Substitutions in a minibinder against a Tat pathway signal sequence domain protein

The target is a Tat pathway signal sequence domain protein from Alphaproteobacteria.

Target sequence: MRTVSAVAALMSALAVMGPTANAQESAGGQARDEDSSVLAELNKVETVEAGCRSFFLFRNGTDTTLTGFEMSLAVLDRDGIIDRLLTIDAAPLPARRTTLKLFDIPDMACEDVGELILHDIATCADDAGRTIDCFDLLRLSSRAGIPFVP

Starting binder sequence: MLVKMVREDDKFYTLHINPSGDPNDFHTFQTAAPKSKIKTLADLRAVAEERAKVYLGFVREYEGRQ

Co-folded model of the target and the binder:
């Protein structure tokens, strides 16, 4: 049993230690490889006895694994009045992967939620533990009939 | 399963749940549970297990479409 391919792995690992790991994105336009973003999507919601159960999808389109990622959300009612602030810990978000998360909005039927506003990114850290600015990376969407906006 | 309390207010615990207990598993989530439903360690385990089943069901449904 021989895994001679392991020799190639050591070369690839050393290249990834480089600043951009750009060897992985050599297939096309440099602009596409640098158009890196994280999609945060409110995918569906479901009213349960305890509140509004919310299902999130995070698509990490970057080469950086996020080991810390906390969103502070303002929850608005249908009159546009802030009901509360909630923090969602979505970490880890592996590089180039889609990650699914669940979060409950307590004591509020989904029908009474008018809007979710991304108030702040309270924590954002790369795989080296360095704090980075993730607001520039985020795109928001909603498929659940509740707007999810900055 | 690993469960951590990450926040608490007057009415709720906010829990971070890792259903597999593997620190390298990214299938983790956060949930808010009423303090009135969690008086004992057995209550905590029951809430966490129920919420983990919901979460993993969502994961399986999404992955089945891929």
């Amino acid at each position: 049993m021989r895994t001679v391919s392991a020799v190639a792995a050591l070369m690839s690992a050393l290249a990834v230690m480089g600043p951009t790991a750009n060897a992985q994105e050599s297939a096309g336009g440099q602009a596409r490889d640098e158009d890196s973003s994280v999609l945060a999507e409110l995918n569906k919601v479901e009213t349960v006895e305890a509140g509004c159960r919310s299902f999130f999808l995070f698509r990490n389109g970057t080469d950086t694994t996020l080991t810390g990622f906390e969103m502070s959300l303002a929850v608005l009612d249908r009159d546009g009045i802030i009901d509360r602030l909630l923090t969602i810990d979505a970490a880890p978000l592996p590089a180039r992967r889609t990650t699914l998360k669940l979060f409950d909005i307590p004591d509020m039927a989904c029908e009474d939620v008018g809007e979710l506003i991304l108030h702040d990114i309270a924590t954002c850290a790369d795989d080296a533990g360095r704090t980075i600015d993730c607001f520039d990376l985020l795109r928001l969407s909603s498929r659940a009939g509740i707007p999810f906006v900055p | 399963m690993l469960v951590k309390m990450v926040r608490e207010d007057d009415k709720f615990y906010t829990l971070h749940i890792n259903p597999s207990g593997d620190p390298n598993d990214f299938h983790t989530f956060q949930t808010a549970a009423p303090k009135s439903k969690i008086k004992t360690l057995a209550d905590l385990r029951a809430v966490a297990e129920e919420r983990a089943k919901v979460y993993l069901g969502f994961v399986r449904e999404y992955e089945g479409r891929q």

All structures here are modelled, so every effect on binding is a prediction and not a measurement.

The first mutant combines Phe12 to Tyr with Phe58 to Trp in the binder, and its predicted effect is neutral. On the binder's second strand, Tyr12 keeps the contacts with target Pro106 and Asp107 and adds a hydrogen bond to the aspartate. On the helix, Trp58 stays against target Phe55 and Leu100 while trading Lys44 for Asn43 and Phe56. Both positions remain aromatic, which may be why little changes. The starting design remains the parent.

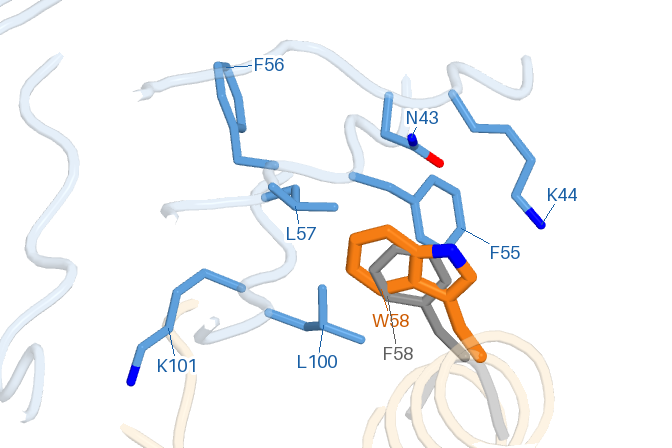
Phe58 to Trp, with the old side chain gray, the new one orange and target residues, including Lys44, Phe55 and Leu100, blue. In every panel, a dashed line is a polar contact in that particular model; a bond that most other predictions lack is treated as absent in the text.

Glu50 to Gln is predicted to be tolerated, without benefit, and is not kept. Removing this charge from the helix breaks a salt bridge to target Arg53, which suggests that the bridge contributes little.

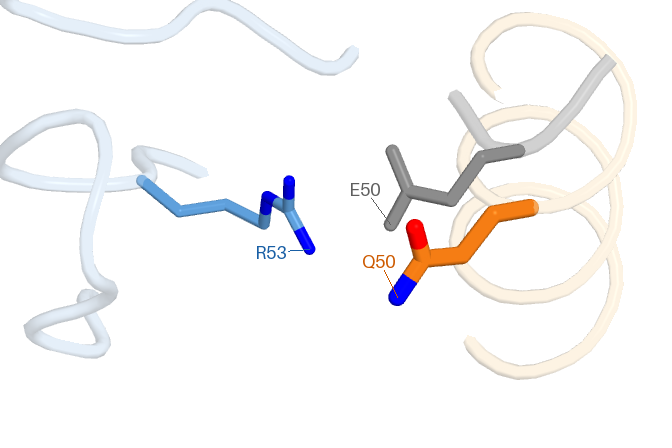
Glu50 to Gln beside target Arg53.

Phe29 to Leu leaves predicted binding about the same, and the parent stands. Either side chain reaches target Leu102 from the binder's third strand, so a smaller hydrophobic group seems sufficient, even though binder Thr28 loses its backbone hydrogen bond to target Lys101.

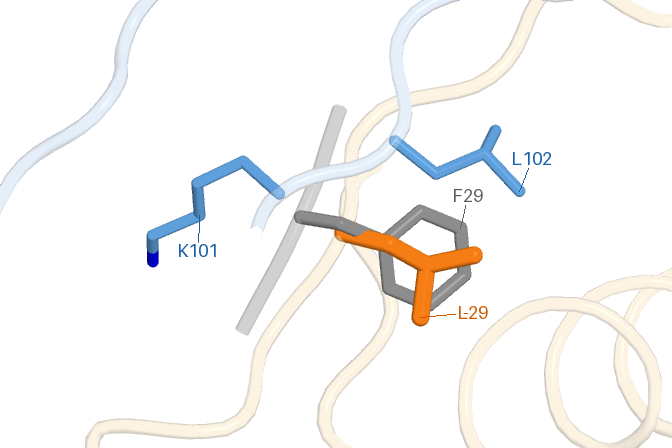
Phe29 to Leu with target Lys101 and Leu102.

Phe26 to Pro is predicted to strengthen binding greatly, and this mutant becomes the parent. In this binder loop, phenylalanine lies against target Pro92, Pro94 and Arg97, whereas proline retains Pro94 and the backbone hydrogen bond to target Lys101. Elsewhere, binder Phe12 gains contact with target Ala50, while binder Glu50 and Val54 let go of target Arg53. These contacts do not explain so large a gain. Proline restricts the backbone and may hold the loop in a shape that suits the target.

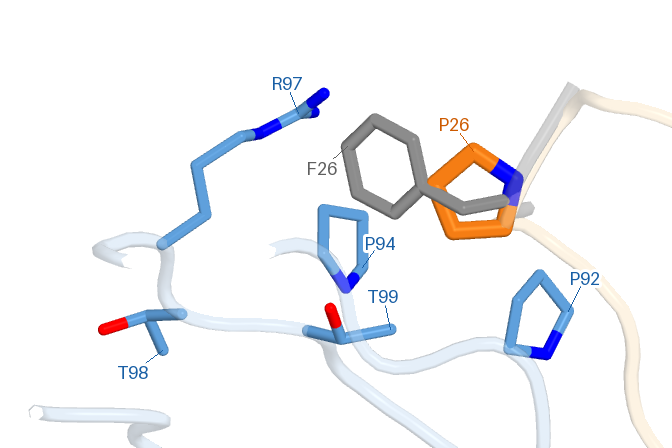
Phe26 to Pro near target Pro92, Pro94 and Arg97.

Thr31 to His is strongly disfavored by the calculation and is dropped. Histidine still hydrogen bonds to target Asp104 from the third strand, but binder Arg51 loses its salt bridge to that aspartate, and binder Thr28 its backbone bond to target Lys101. Threonine is small and well suited to strands, and the bulkier ring may unsettle its neighbors.

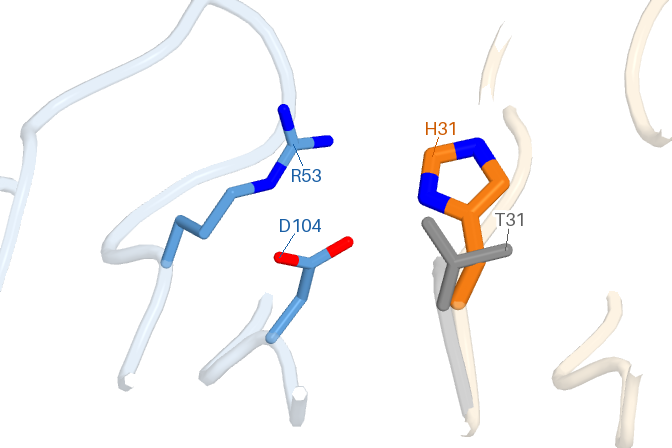
Thr31 to His with target Arg53 and Asp104.

For Tyr55 to Glu with Val59 to Ile, the predicted effect is strongly negative, so neither is kept. Binder Tyr55 extends from the helix across target Leu100, Lys101 and Leu102 and hydrogen bonds to the Leu100 backbone. Glutamate bonds to the Leu102 backbone instead and gives up that packing, while Ile59 touches Leu100 as valine does. Replacing a ring with a charge on a largely nonpolar patch is the likelier cause, although the pair does not separate the two substitutions.

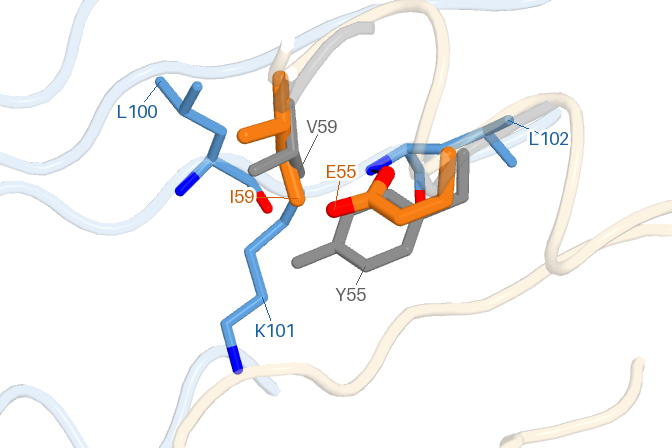
Tyr55 to Glu and Val59 to Ile against target Leu100, Lys101 and Leu102.

Phe12 to Lys is predicted to be highly damaging, leaving the parent in place. The ring contacts target Ala50, Pro106 and Asp107. Lysine keeps Pro106, loses Ala50 and forms a salt bridge with Asp107, but binder Lys11 loses its own bridge to that residue. The mutant appears to sacrifice packing merely to exchange one ion pair for another.

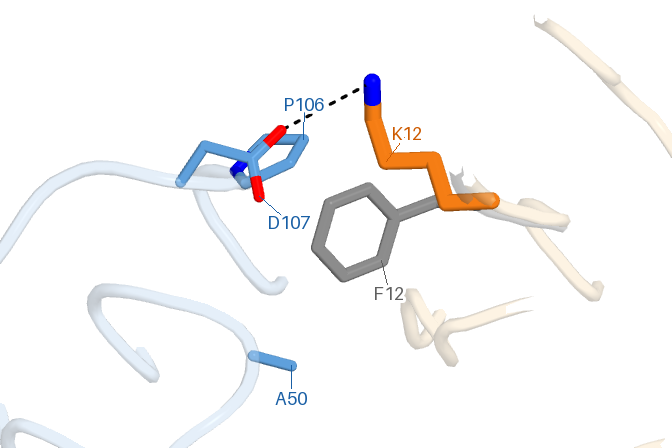
Phe12 to Lys among target Ala50, Pro106 and Asp107.

Together, Ala32 to Phe and Pro34 to Val are predicted to weaken binding sharply and are not carried forward. Phe32 reaches target Leu86, Asp104 and Pro106 but lacks alanine's backbone hydrogen bond to Asp104, and Val34 loses proline's glancing contact with target Ala50. On the same strand, binder Gln30 loses its backbone pairing with target Leu102 and its contact with Phe103. The added bulk may pry the strands apart, though the loss of proline could also matter.

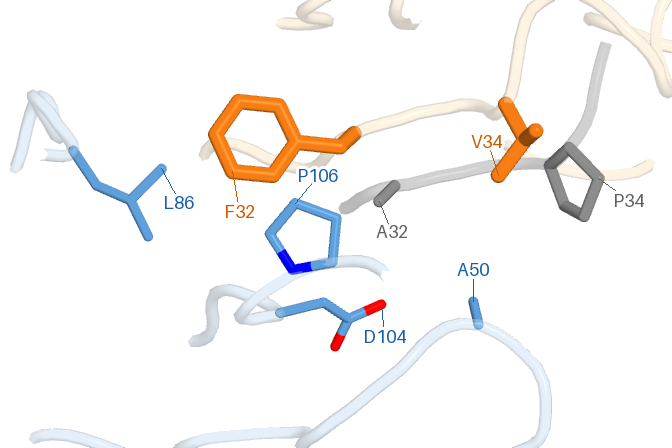
Ala32 to Phe and Pro34 to Val with target Ala50, Leu86, Asp104 and Pro106.

The calculation is indifferent to Gln30 to Asp, and the parent keeps glutamine. Both residues pair with the backbone of target Leu102 and rest against Phe103. Main-chain hydrogen bonds need no particular side chain, which probably explains the tolerance.

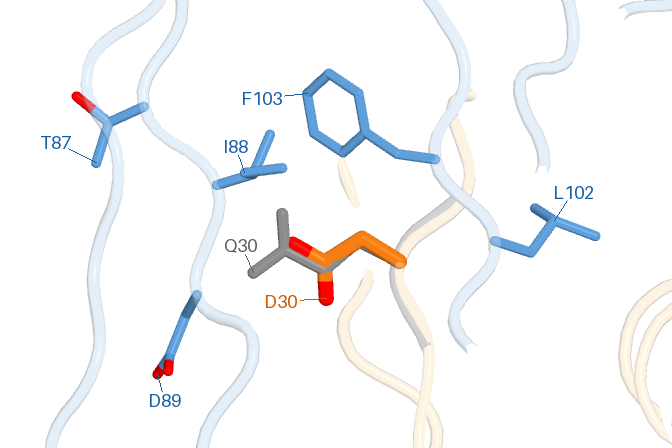
Gln30 to Asp near target Asp89, Leu102 and Phe103.

Tyr55 to Trp has a strongly negative predicted effect and is set aside. Tryptophan preserves the hydrogen bond to the target Leu100 backbone and the contact with Leu102, but no longer lies against Leu100 and Lys101. Binder Ala32 also loses its backbone bond to target Asp104, and new helix contacts with target Asn43, Arg53 and Arg59 do not compensate. With glutamate also disfavored, this site seems to need the particular size and shape of tyrosine.

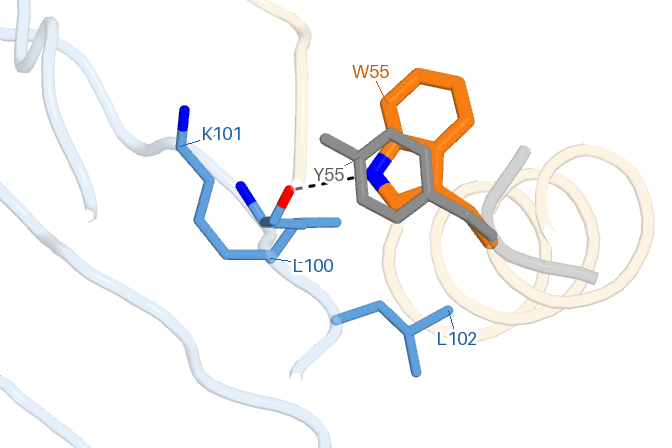
Tyr55 to Trp against target Leu100, Lys101 and Leu102.

Phe12 to Leu is predicted to weaken binding, so Phe12 stays. Leucine holds target Pro106 but loses Ala50 and Asp107, and the bridge from binder Lys11 to Asp107 disappears again. Taken with the tyrosine and lysine mutants, this suggests that a flat ring spans these target residues better than an aliphatic chain.

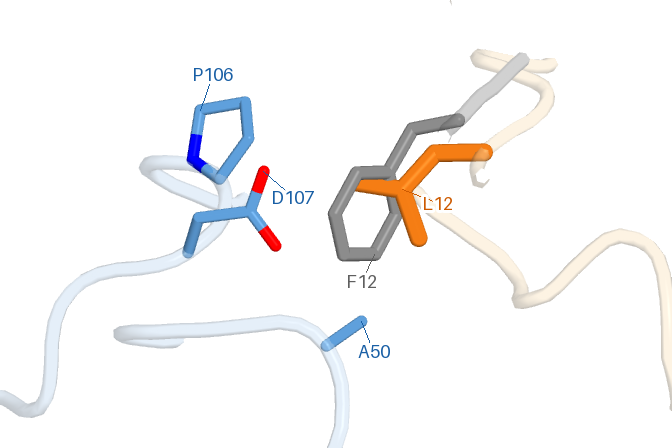
Phe12 to Leu among target Ala50, Pro106 and Asp107.

His16 to Arg makes no appreciable difference to predicted binding and is not adopted. Histidine on the second strand only grazes target Asp89, whereas arginine lies against it and forms a salt bridge. The cost of desolvating and ordering a long charged side chain may cancel the attraction.

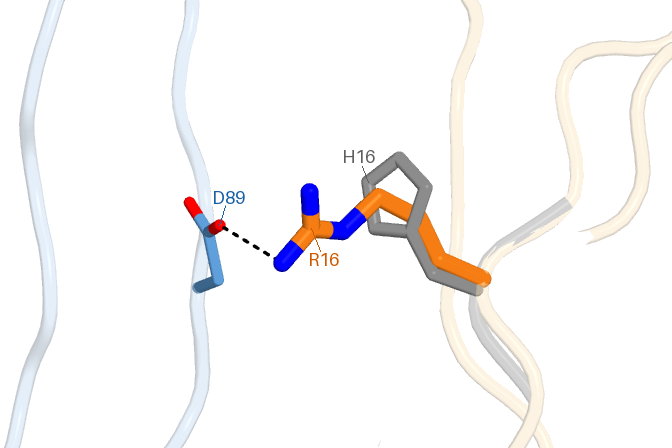
His16 to Arg beside target Asp89.

Thr28 to Asn with Arg51 to Val is predicted to be advantageous, and both join Pro26 in the new parent. In the loop, Asn28 keeps the hydrogen bonds to target Lys101 and adds one to the backbone of target Ala91. On the helix, Arg51 forms a salt bridge with target Asp104 but sits close to the like-charged target Arg53. Valine gives up the bridge, removes that repulsion and nestles against target Arg53 and Leu102. Binder Gln30 also gains backbone pairing with Asp104. Either substitution, or both, could account for the gain.

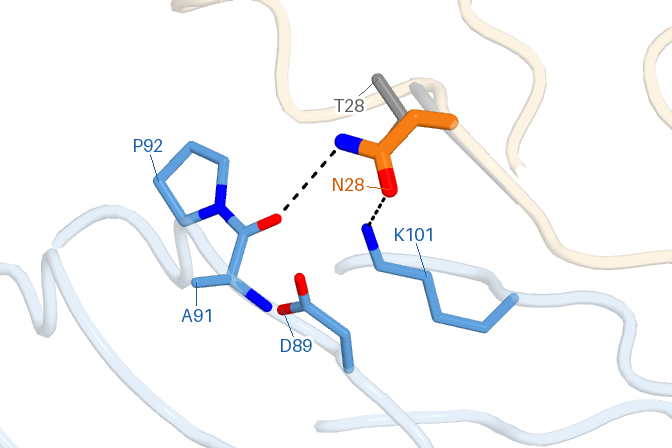
Thr28 to Asn near target Asp89, Ala91, Pro92 and Lys101.

Ala32 to Val with Phe58 to Trp is predicted to be tolerated but no better, and the parent is unchanged. Val32 keeps the backbone bond to target Asp104 and the contact with Pro106, and now also leans on Asp104. Trp58 adds target Asn43 to its contacts with Lys44, Phe55 and Leu100, while binder Gln30 loses a hydrogen bond to the target Asp89 backbone. Modest growth at position 32 seems compatible with strand pairing.

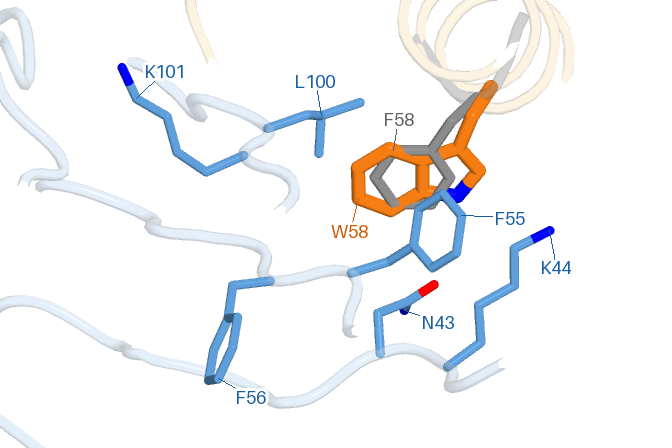
Phe58 to Trp with target Asn43, Lys44, Phe55 and Leu100.

Asp25 to Ile with Pro26 to Tyr is heavily disfavored by the calculation and is discarded. Ile25 loses a faint contact with target Pro92. Tyr26 still meets target Pro92 and Pro94 but lacks the backbone bond to Lys101. Further along, binder Asn28 loses its bond to target Ala91, and binder Gln30 its bonds to target Asp89 and Asp104. This spreading loss fits the idea that Pro26 organizes the loop, although Ile25 may share responsibility.

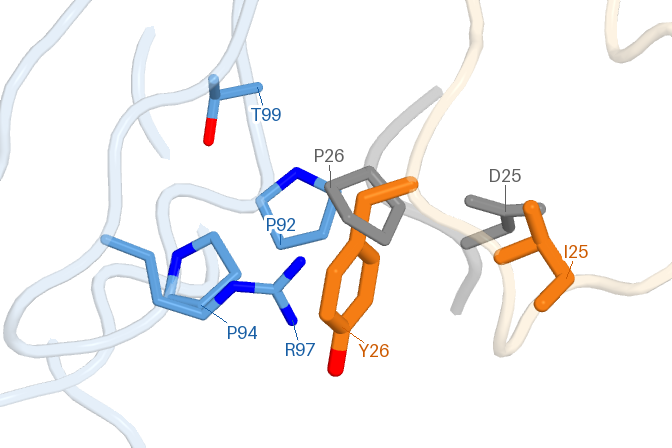
Asp25 to Ile and Pro26 to Tyr near target Pro92, Pro94 and Arg97.

For Phe58 to Leu with Tyr62 to Gly, the predicted effect is negative, and the parent is retained. Leu58 keeps target Phe55 and Leu100 but loses Lys44, and glycine abandons the tyrosine's contacts with target Leu57, Thr98 and Leu100. Binder Val54 also parts from target Phe55. Reduced hydrophobic coverage and glycine's tendency to loosen helices are plausible causes, but neither substitution is tested alone.

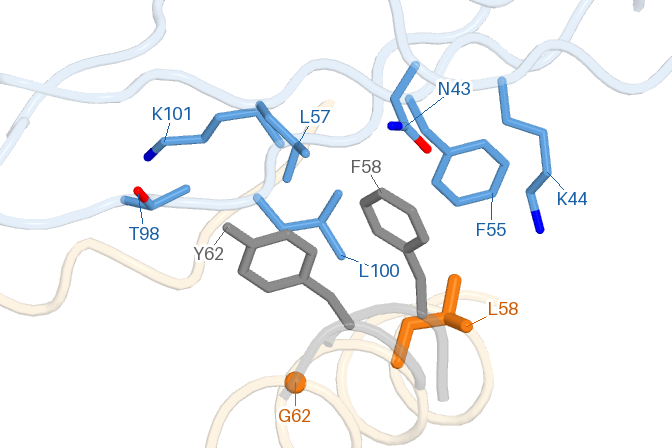
Phe58 to Leu and Tyr62 to Gly with target Lys44, Phe55, Leu57, Thr98 and Leu100.

The best design overall carries Phe26 to Pro, Thr28 to Asn and Arg51 to Val. It is strongly favored over the starting design by the calculation, and its interface is modelled with confidence.

Final binder sequence: MLVKMVREDDKFYTLHINPSGDPNDPHNFQTAAPKSKIKTLADLRAVAEEVAKVYLGFVREYEGRQ

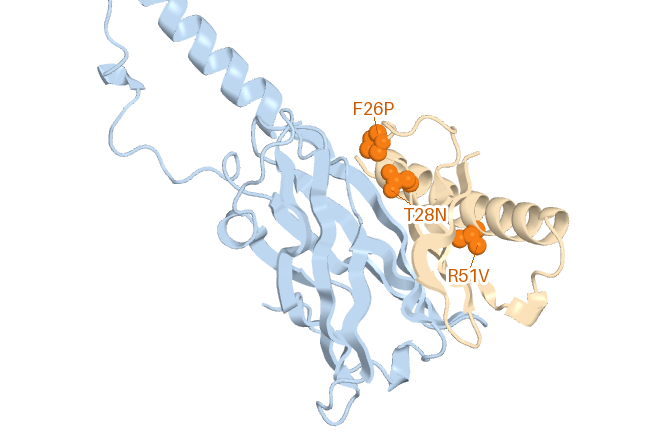
The whole final complex, with the target pale blue, the binder pale orange and the side chains that differ from the start as orange spheres.

The predictions favor a binder whose third strand pairs with target Leu102 and Asp104 through the backbone of positions 30 and 32. That strand accepts Phe or Leu at 29 and Gln or Asp at 30, but does best with compact residues after them: Thr at 31 and Ala or Val at 32. In the loop facing target Pro92 and Pro94, Pro26 gives the clearest single gain. Asn28 and Val51 are favored as a pair, supplying a hydrogen bond to the target backbone and an uncharged neighbor for target Arg53.

The predictions also favor covering the nonpolar surface of target Phe55, Leu57, Leu100 and Leu102 with binder Tyr55, Phe or Trp at 58, and probably Tyr62, with another aromatic ring at binder position 12 against target Pro106. They argue against bulky rings at 26 and 31 and probably 32, against replacing Tyr55, and against stripping rings from position 12 or the helix. Salt bridges from binder positions 16 and 50 make little computed difference, so close packing and backbone pairing take priority over added charge pairs.